The starting design is a nanobody that sits against the C-terminal end of the bacterial toxin HicA, holding it with its CDR2 and CDR3 loops.

Target sequence: MNGLLERARNNPQSFTFRELQQLAEKAGFRLRRIRGSHHVYSRKGVVEIINLQPKGRMAKPYQVRQVVGLIDKYGLLKEK

Starting design: QVQLVESGGGSVQAGGSLRLSCVASGDTSSIKSYGWFRQAPGKEREGVAALNTRSGYTYYADSVKGRFTVSLDNAKNTVYLQMNSLKPEDTALYYCAARTRMGYLSLRAERYDYWGQGTQVTVSA

The two are predicted to dock like this:
């Protein structure tokens, strides 16, 4: 998982939508609803709501950066 | 620049409790997380607990989980380590550390930018 986060930081354009969903879910975000193509996620203890929308099979790079930003802001992934 | 000063160390018998304090001064608004570390004689320094200043999220080494609690009083720029059910193997020099970059909630010492001088904890059988 730490490798996936590092790739998200360094190369957000490389992410598929599924990979972005996996990263969000590993960080504790849960899918709450789908509205059209919008997949809405939230997590207890995080004020922000994440709205993810695919571009074909790919994630949108700015959404990858948004998820990474929340992970780092709140320390949502742990490192032994 | 950030300065960290630990206090509250001492000697207790096994099963006892101690509360360590770490007062931060200087550019404290830059601190993104705090960590507590310890080093026993003949052992490598190890991460004990970490706390993210924005979320309040905590992370503990397996050896102290359920016994130790890290907390933060932002108004006083003071981070605490409440140590309960102490064991002789908890004997060590305890350090407070501060990280000024966002990222993982980490028990790795190399992630931390500023360090205190340490406070000794001794637990007798």
């Amino acid at each position: 998982m730490n490798g996936l986060l590092e790739r998200a930081r360094n190369n957000p354009q490389s992410f598929t939508f599924r990979e972005l969903q996996q990263l969000a879910e590993k960080a504790g975000f849960r899918l709450r609803r789908i509205r059209g193509s919008h997949h809405v996620y939230s997590r207890k203890g995080v004020v922000e709501i994440i709205n993810l929308q695919p571009k074909g099979r790919m994630a949108k790079p700015y959404q990858v950066r948004q998820v990474v930003g929340l992970i780092d802001k709140y320390g949502l992934l742990k490192e032994k | 620049q950030v300065q960290l000063v630990e206090s509250g160390g001492g000697s207790v018998q096994a099963g006892g409790s101690l509360r360590l304090s770490c007062v931060a001064s200087g550019d404290t608004s830059s601190i993104k997380s705090y960590g507590w570390f310890r080093q026993a004689p003949g052992k490598e320094r190890e991460g004990v607990a970490a706390l993210n200043t924005r979320s309040g999220y905590t992370y503990y080494a397996d050896s102290v989980k359920g016994r130790f609690t890290v907390s933060l009083d932002n108004a006083k720029n003071t981070v605490y380590l409440q140590m309960n059910s102490l064991k002789p193997e908890d004997t060590a020099l305890y350090y407070c550390a501060a990280r000024t970059r966002m990222g993982y909630l980490s028990l790795r010492a190399e992630r931390y930018d500023y360090w205190g001088q340490g406070t000794q904890v001794t637990v007798s059988a």

Residues are numbered sequentially along each chain, not by an antibody scheme. The binder's CDR2 gathers around target Lys73 and Tyr74 at the end of a helix. CDR3 pairs backbone to backbone with the tail that follows, and binder Arg108 and Arg111 form salt bridges with target Glu79. Every structure and outcome here comes from computation, and none from measurement.

## Design 1: Y104W+L107N

Q: In CDR3, Tyr104 rests against target Asn2, Leu5, Leu77 and Glu79 and hydrogen-bonds to Glu6, while binder Leu107 pairs its backbone with Glu79. Would Y104W+L107N help or hurt the interaction?

A: Hurt, and badly, by the prediction. The binder no longer finds a reliable placement. Tryptophan is bulkier and lacks tyrosine's hydroxyl, which may spoil the fit, but either swap could be responsible. We keep the starting design.

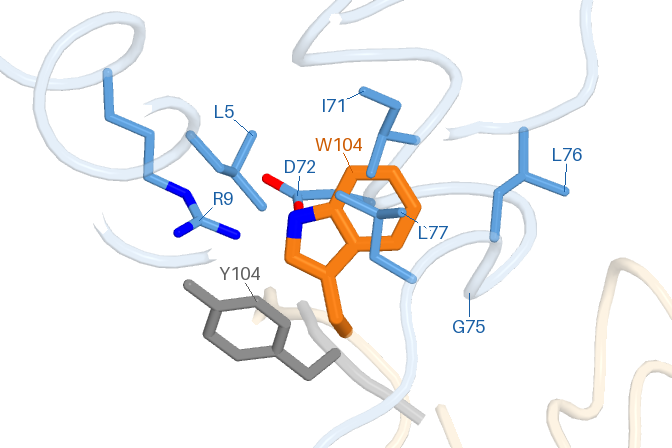
Y104W is overlaid on the earlier pose, with the old side chain gray, the new one orange, and target residues including Leu5, Arg9 and Leu77 blue. Throughout, dashed lines are the polar contacts of just the one model drawn; the text follows the consensus of the predictions, so the two can differ.

## Design 2: M102Y

Q: Met102 in CDR3 lies against target Asp72 and Lys73. Plainly, does M102Y help or harm binding?

A: It helps predicted binding, giving the best design so far. Tyr102 touches the same residues, and binder Leu105 now meets target Lys78. The ring probably covers the end of the helix more fully than flexible methionine does.

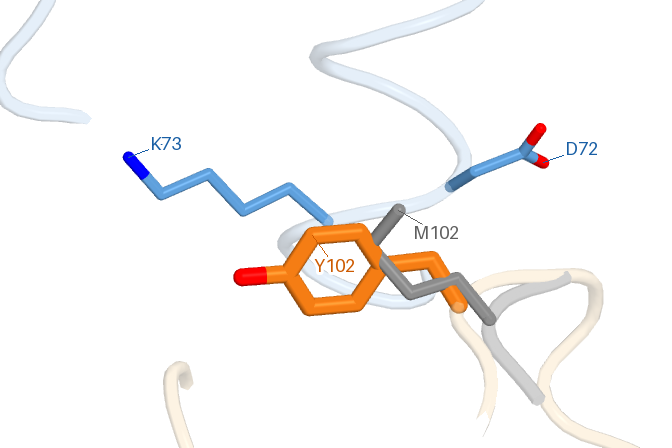
M102Y is shown beside target Asp72 and Lys73.

## Design 3: Y57R

Q: Tyr57 in CDR2 touches target Arg43 and Leu76, hydrogen-bonding to Arg43 and the backbone of Lys44. What is your call on Y57R: keep, cut, or indifferent?

A: Cut; predicted binding worsens sharply. No dependable arrangement of the complex emerges. A plausible cause is the new positive charge beside target Arg43, Lys44 and Lys78.

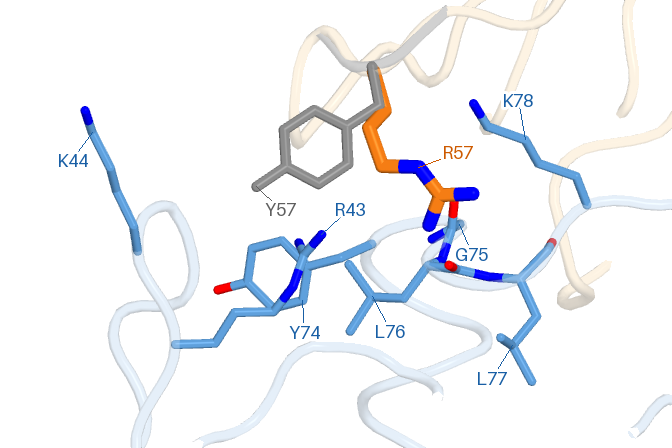
Y57R is overlaid on the earlier pose near target Arg43, Lys44, Leu76 and Lys78.

## Design 4: S55G+G103Y

Q: Ser55 in CDR2 touches target Tyr74 and hydrogen-bonds to its backbone. Gly103 in CDR3 bonds backbone to backbone with target Asp72. Would S55G+G103Y help or hurt?

A: Hurt. Computed binding is far weaker, and the binder's position becomes uncertain. One swap removes a hydroxyl and the other adds a ring where the backbones meet, so either could do the damage. Neither is kept.

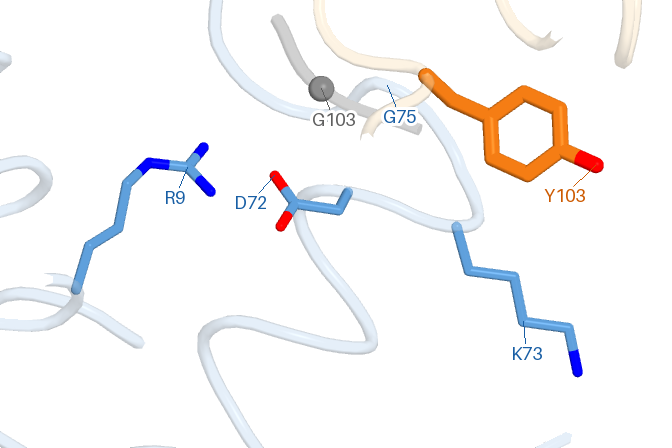
G103Y is shown with target Arg9, Asp72, Lys73 and Gly75.

## Design 5: T53V+R54I

Q: In CDR2, Thr53 has no lasting target contact, while Arg54 leans on target Lys73 and Tyr74, its charge near the lysine's. Does T53V+R54I help or harm binding?

A: It helps in the model, and both swaps join M102Y in the best design so far. Ile54 keeps the packing without the positive charge, and Val53 still makes no steady contact. Relief of repulsion is the likely reason, though the swaps are not tested separately. The gain comes even though binder Thr58 and Leu105 lose contacts with target Lys78, and binder Tyr59 with target Glu79.

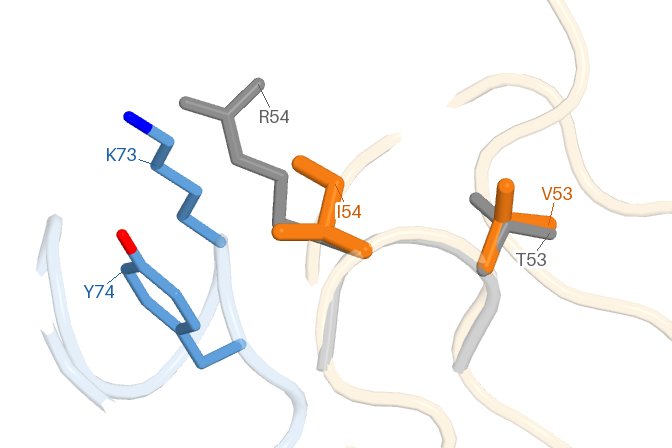
R54I and T53V are shown with target Lys73 and Tyr74.

## Design 6: Y57M+G103S

Q: Binder Tyr57 now rests on target Lys78, and binder Gly103 still bonds to target Asp72. Is Y57M+G103S a keep, a cut, or indifferent?

A: Cut; modelled binding worsens. Met57 only grazes target Arg43, Tyr74 and Gly75, while Ser103 preserves the backbone bond. Elsewhere, binder Asp62 loses a salt bridge to target Lys80, Leu105 leaves target Gly75, and Leu107 loses its bond to target Glu79. The hold on the tail seems to loosen, through either swap or both.

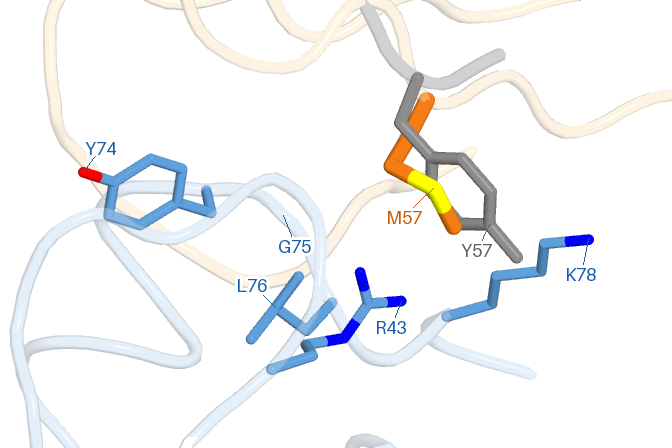
Y57M is shown with target Arg43, Tyr74, Gly75, Leu76 and Lys78.

## Design 7: N52R+L105F

Q: Asn52 in CDR2 hydrogen-bonds to the backbone of target Lys73 and touches Tyr74 and Gly75. Leu105 in CDR3 also touches Gly75, pairing its backbone with target Leu77 and Glu79. Would N52R+L105F help or hurt?

A: Hurt, by a large predicted margin, so both are dropped. Arg52 bonds to the backbone of target Asp72 instead, and Phe105 reaches Lys78 but loses the Leu77 bond. Other contacts come and go, suggesting that the added bulk shifts the loops out of a close fit.

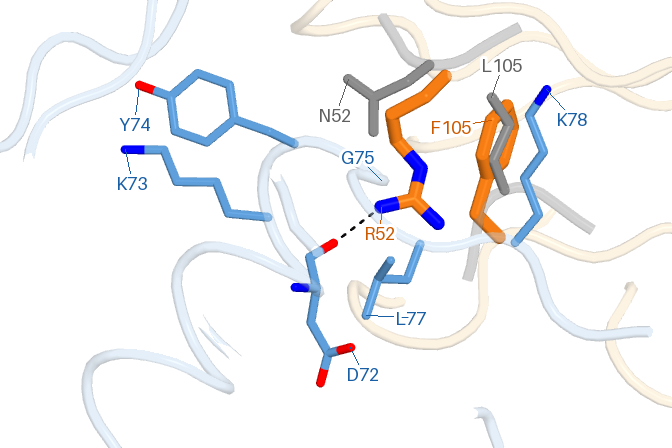
N52R and L105F are shown with target Asp72 through Gly75, Leu77 and Lys78.

## Design 8: Y102L

Q: Binder Tyr102 covers target Asp72 and Lys73. Does Y102L help or harm binding?

A: Harms, the prediction says, so tyrosine stays. Leu102 touches the same residues, though binder Tyr104 no longer packs against target Glu6. The contacts explain little, but with methionine and leucine both behind tyrosine, a broad ring appears to suit this surface.

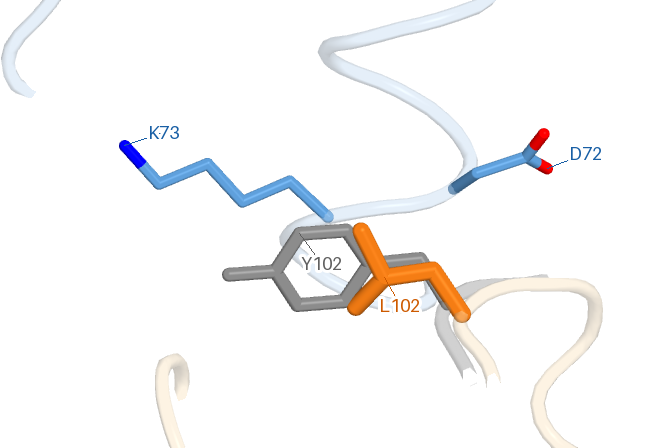
Y102L is shown beside target Asp72 and Lys73.

## Design 9: S55T+G103A

Q: Binder Ser55 and Gly103 bond to the backbones of target Tyr74 and Asp72, respectively. S55T+G103A adds a methyl group to each. Keep, cut, or indifferent?

A: Cut; expected binding falls steeply, and the model cannot settle on a complex. At least one of these positions may have very little room, or 103 may need a backbone shape that comes easily to glycine.

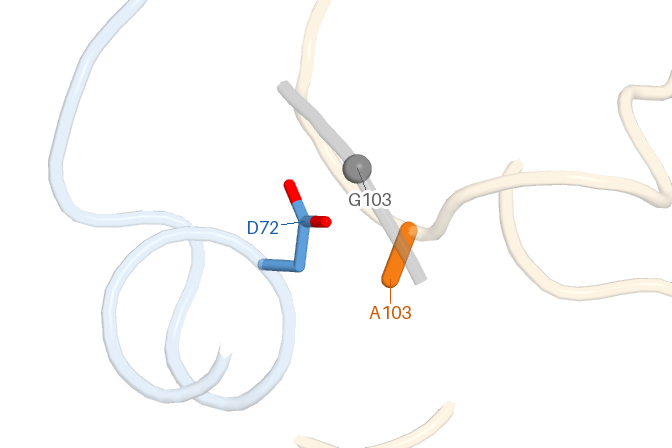
G103A is shown beside target Asp72.

## Design 10: N52S+Y57S

Q: Binder Asn52 nestles against target Lys73 through Gly75, and binder Tyr57 lies on target Lys78. Would N52S+Y57S help or hurt?

A: Hurt. Predicted binding is much poorer, and the pair is discarded. Ser52 bonds to the backbone of target Tyr74 but loses asparagine's packing, and Ser57 just brushes target Arg43. The short side chains probably leave the interface underfilled, despite some contacts regained along the tail.

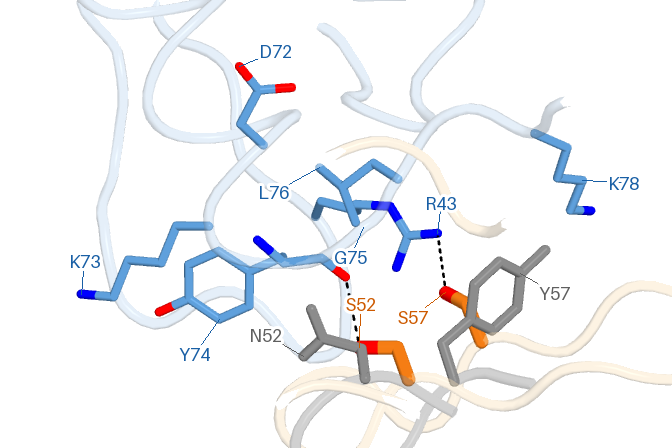
Y57S and N52S are shown with target residues including Arg43, Lys73, Tyr74 and Lys78.

## Design 11: N52Y

Q: Now consider binder Asn52 alone, with its bond to the backbone of target Lys73. Does N52Y help or harm binding?

A: It harms computed binding greatly, so asparagine stays. Tyr52 still touches target Tyr74 and Gly75 but bonds to the backbone of Asp72, which loses its bond to binder Gly103. Binder Ile54 also leaves Tyr74, and Tyr104 loses its hydrogen bond to target Glu6. The ring seems too long for this spot and may displace its neighbours.

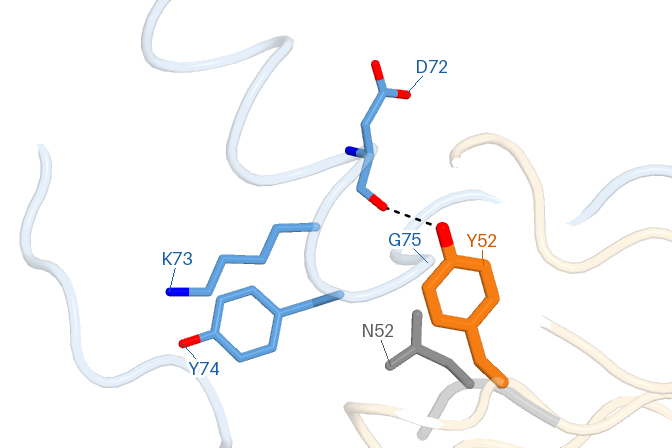
N52Y is shown with target Asp72, Lys73, Tyr74 and Gly75.

## Design 12: G103Y

Q: Binder Gly103 meets target Asp72 backbone to backbone. Your call on G103Y alone: keep, cut, or indifferent?

A: Cut; modelled binding is far worse, with no trustworthy placement. This swap is enough by itself, probably because a ring cannot fit where the chains approach so closely.

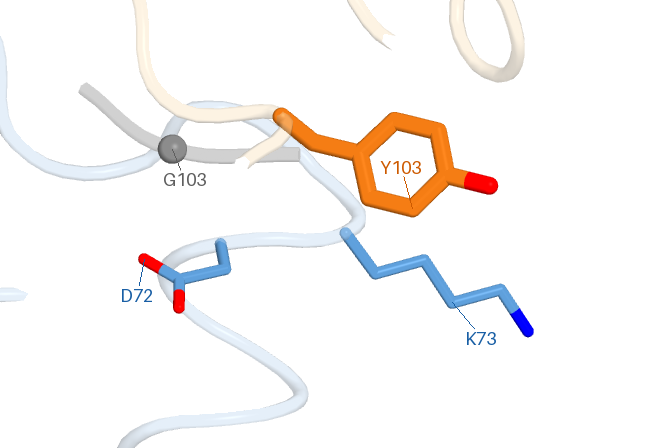
G103Y is shown with target Asp72 and Lys73.

## Design 13: L105S

Q: Binder Leu105 sits on target Gly75 and pairs its backbone with Leu77 and Glu79. Would L105S help or hurt?

A: Hurt, severely in the prediction, so leucine stays. Ser105 keeps the backbone pairing, bonds to the Gly75 backbone and touches target Lys78. However, binder Asp62 and Leu107 lose their links to target Lys80 and Glu79. New hydrogen bonds apparently cannot replace leucine's nonpolar cover.

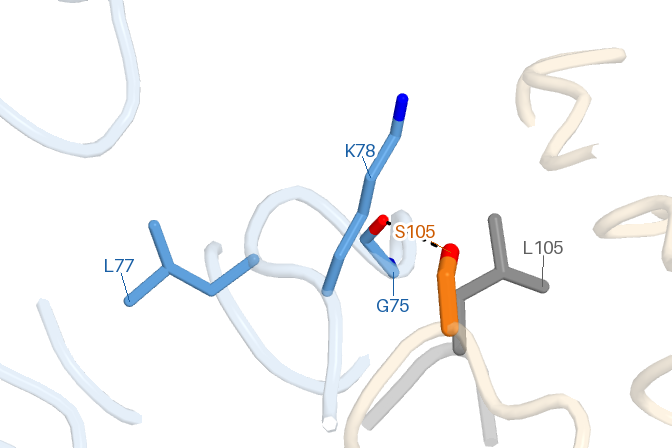
L105S is shown with target Gly75, Leu77 and Lys78.

## Design 14: Y57A+G103Y

Q: Binder Tyr57 touches target Lys78, and binder Gly103 bonds to target Asp72. Does Y57A+G103Y help or harm binding?

A: It harms predicted binding heavily and is set aside. The binder's placement is again unresolved. G103Y could account for this alone, and trimming position 57 does not rescue it.

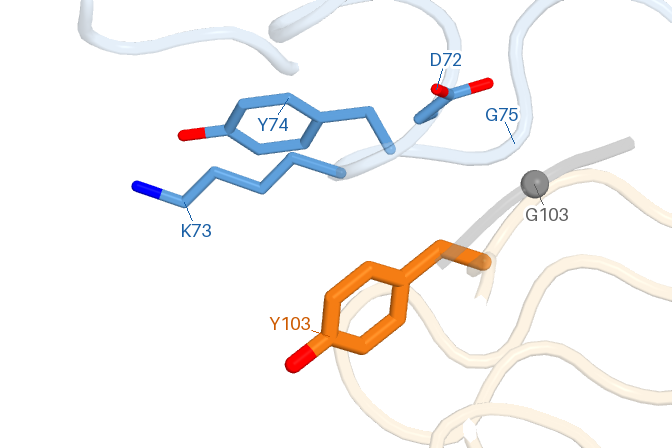
G103Y is shown with target Asp72, Lys73, Tyr74 and Gly75.

## Design 15: Y57I

Q: Y57I replaces the binder's ring on target Lys78 with a branched nonpolar side chain. Keep, cut, or indifferent?

A: Keep; predicted binding improves, making this the best design so far. Ile57 only skims target Arg43, Tyr74, Gly75, Leu76 and Lys78. Nearby, binder Thr58 regains its backbone hydrogen bond to Lys78, while Tyr59 and Leu105 return to target Glu79 and Lys78. Isoleucine may fill the space while letting its neighbours settle. Those same contacts return in design 10, however, so they do not guarantee a gain.

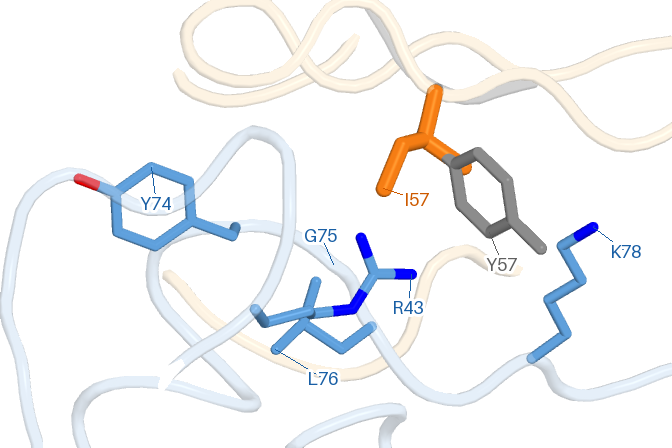
Y57I is shown with target Arg43, Tyr74, Gly75, Leu76 and Lys78.

## Design 16: G103K+L105K

Q: Binder Gly103 bonds to target Asp72, while binder Leu105 touches target Gly75 and Lys78 and pairs with the tail's backbone. Would G103K+L105K help or hurt?

A: Hurt. Computed binding drops a long way, no convincing complex forms, and neither swap stays. Crowding at 103 and burying a charge at 105 are both plausible causes.

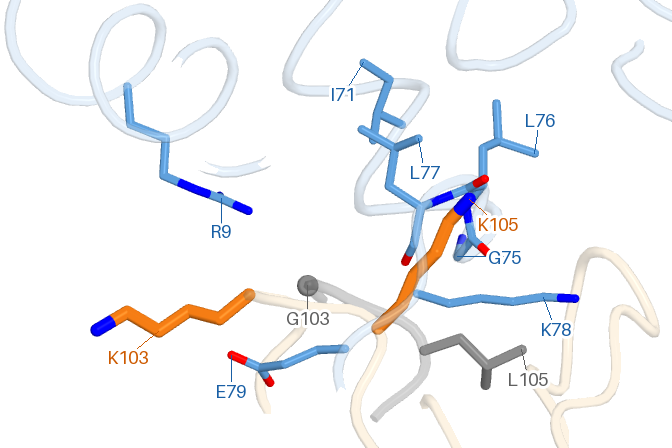
L105K and G103K are overlaid on the earlier pose near target Arg9, Ile71 and Gly75 through Glu79.

## Design 17: G103Y with Ile57 present

Q: Binder Gly103 retains its backbone bond to target Asp72 in the best design so far. Does G103Y help or harm binding here?

A: It harms expected binding, again by a wide margin, so glycine stays. The model cannot place the binder with confidence, suggesting that the CDR2 change makes no extra room in CDR3.

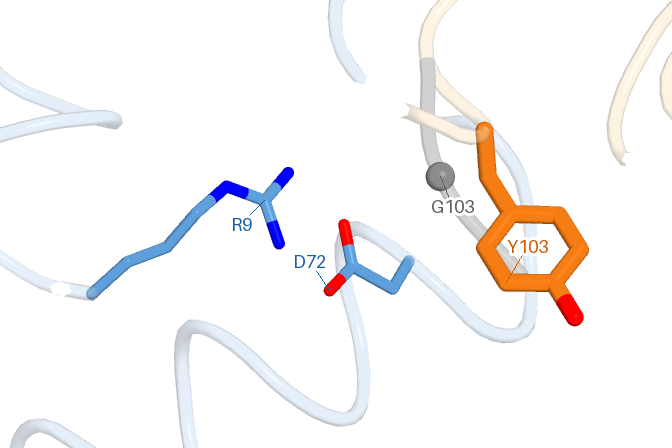
G103Y is shown with target Arg9 and Asp72.

## Design 18: S55R

Q: Binder Ser55 tucks against target Tyr74 and bonds to its backbone. What is the call on S55R: keep, cut, or indifferent?

A: Cut; predicted binding is far weaker. Arg55 still touches Tyr74 but reaches over to bond with the backbone of target Gly45. Binder Asn52, Thr58 and Tyr104 lose contacts with target Gly75, Lys78 and Glu6, respectively. The long side chain probably gives up a short anchor that helps seat the loop.

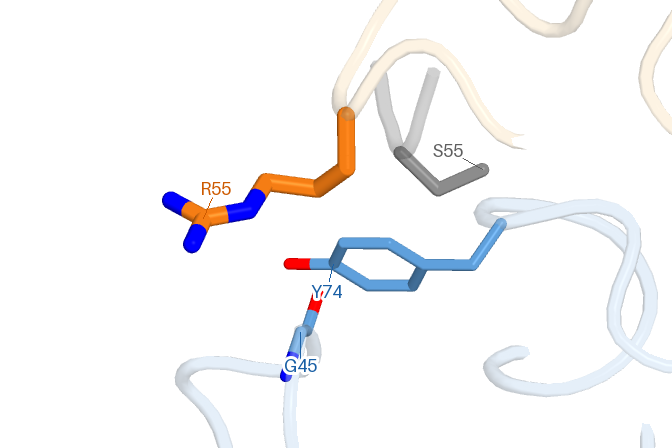
S55R is shown with target Gly45 and Tyr74.

## What HicA wants from a binder

The best design overall is design 15, which carries T53V+R54I+Y57I+M102Y. It has a confidently modelled interface and is predicted to bind far better than the starting design.

Final sequence: QVQLVESGGGSVQAGGSLRLSCVASGDTSSIKSYGWFRQAPGKEREGVAALNVISGITYYADSVKGRFTVSLDNAKNTVYLQMNSLKPEDTALYYCAARTRYGYLSLRAERYDYWGQGTQVTVSA

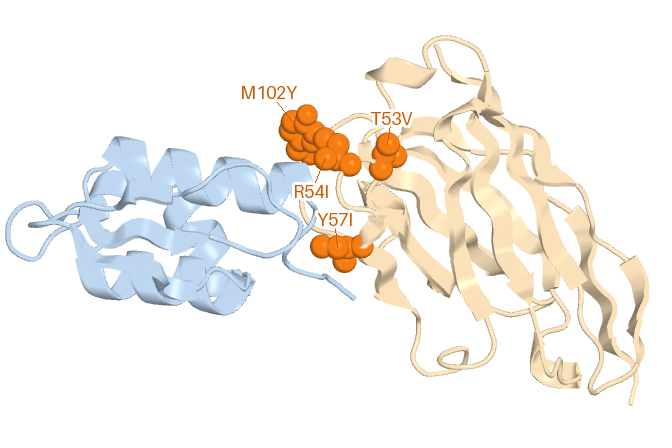
The final complex shows the target in pale blue and the binder in pale orange, with side chains changed from the start as orange spheres.

The predictions favor a binder that follows the target's backbone closely from Asp72 to Lys80. In CDR2, that means short hydrogen-bonding side chains, Asn52 and Ser55, at the end of the helix. In CDR3, it means glycine at 103 and nonpolar leucine at 105. Binder Tyr104 spans the target's first helix and its tail, while Ser106, Leu107, Arg108 and Arg111 hold target Glu79, although no single swap tests these residues.

The predicted gains lie around that core: an aromatic ring at binder position 102, a compact branched side chain at 57, and the uncharged pair Val53 and Ile54, with Ile54 facing target Lys73. The predictions argue against positive charge in CDR2 near target Arg43 and Lys73, long side chains at 52 or 55, a small polar residue at 105, and replacing Gly103, especially with anything bulky.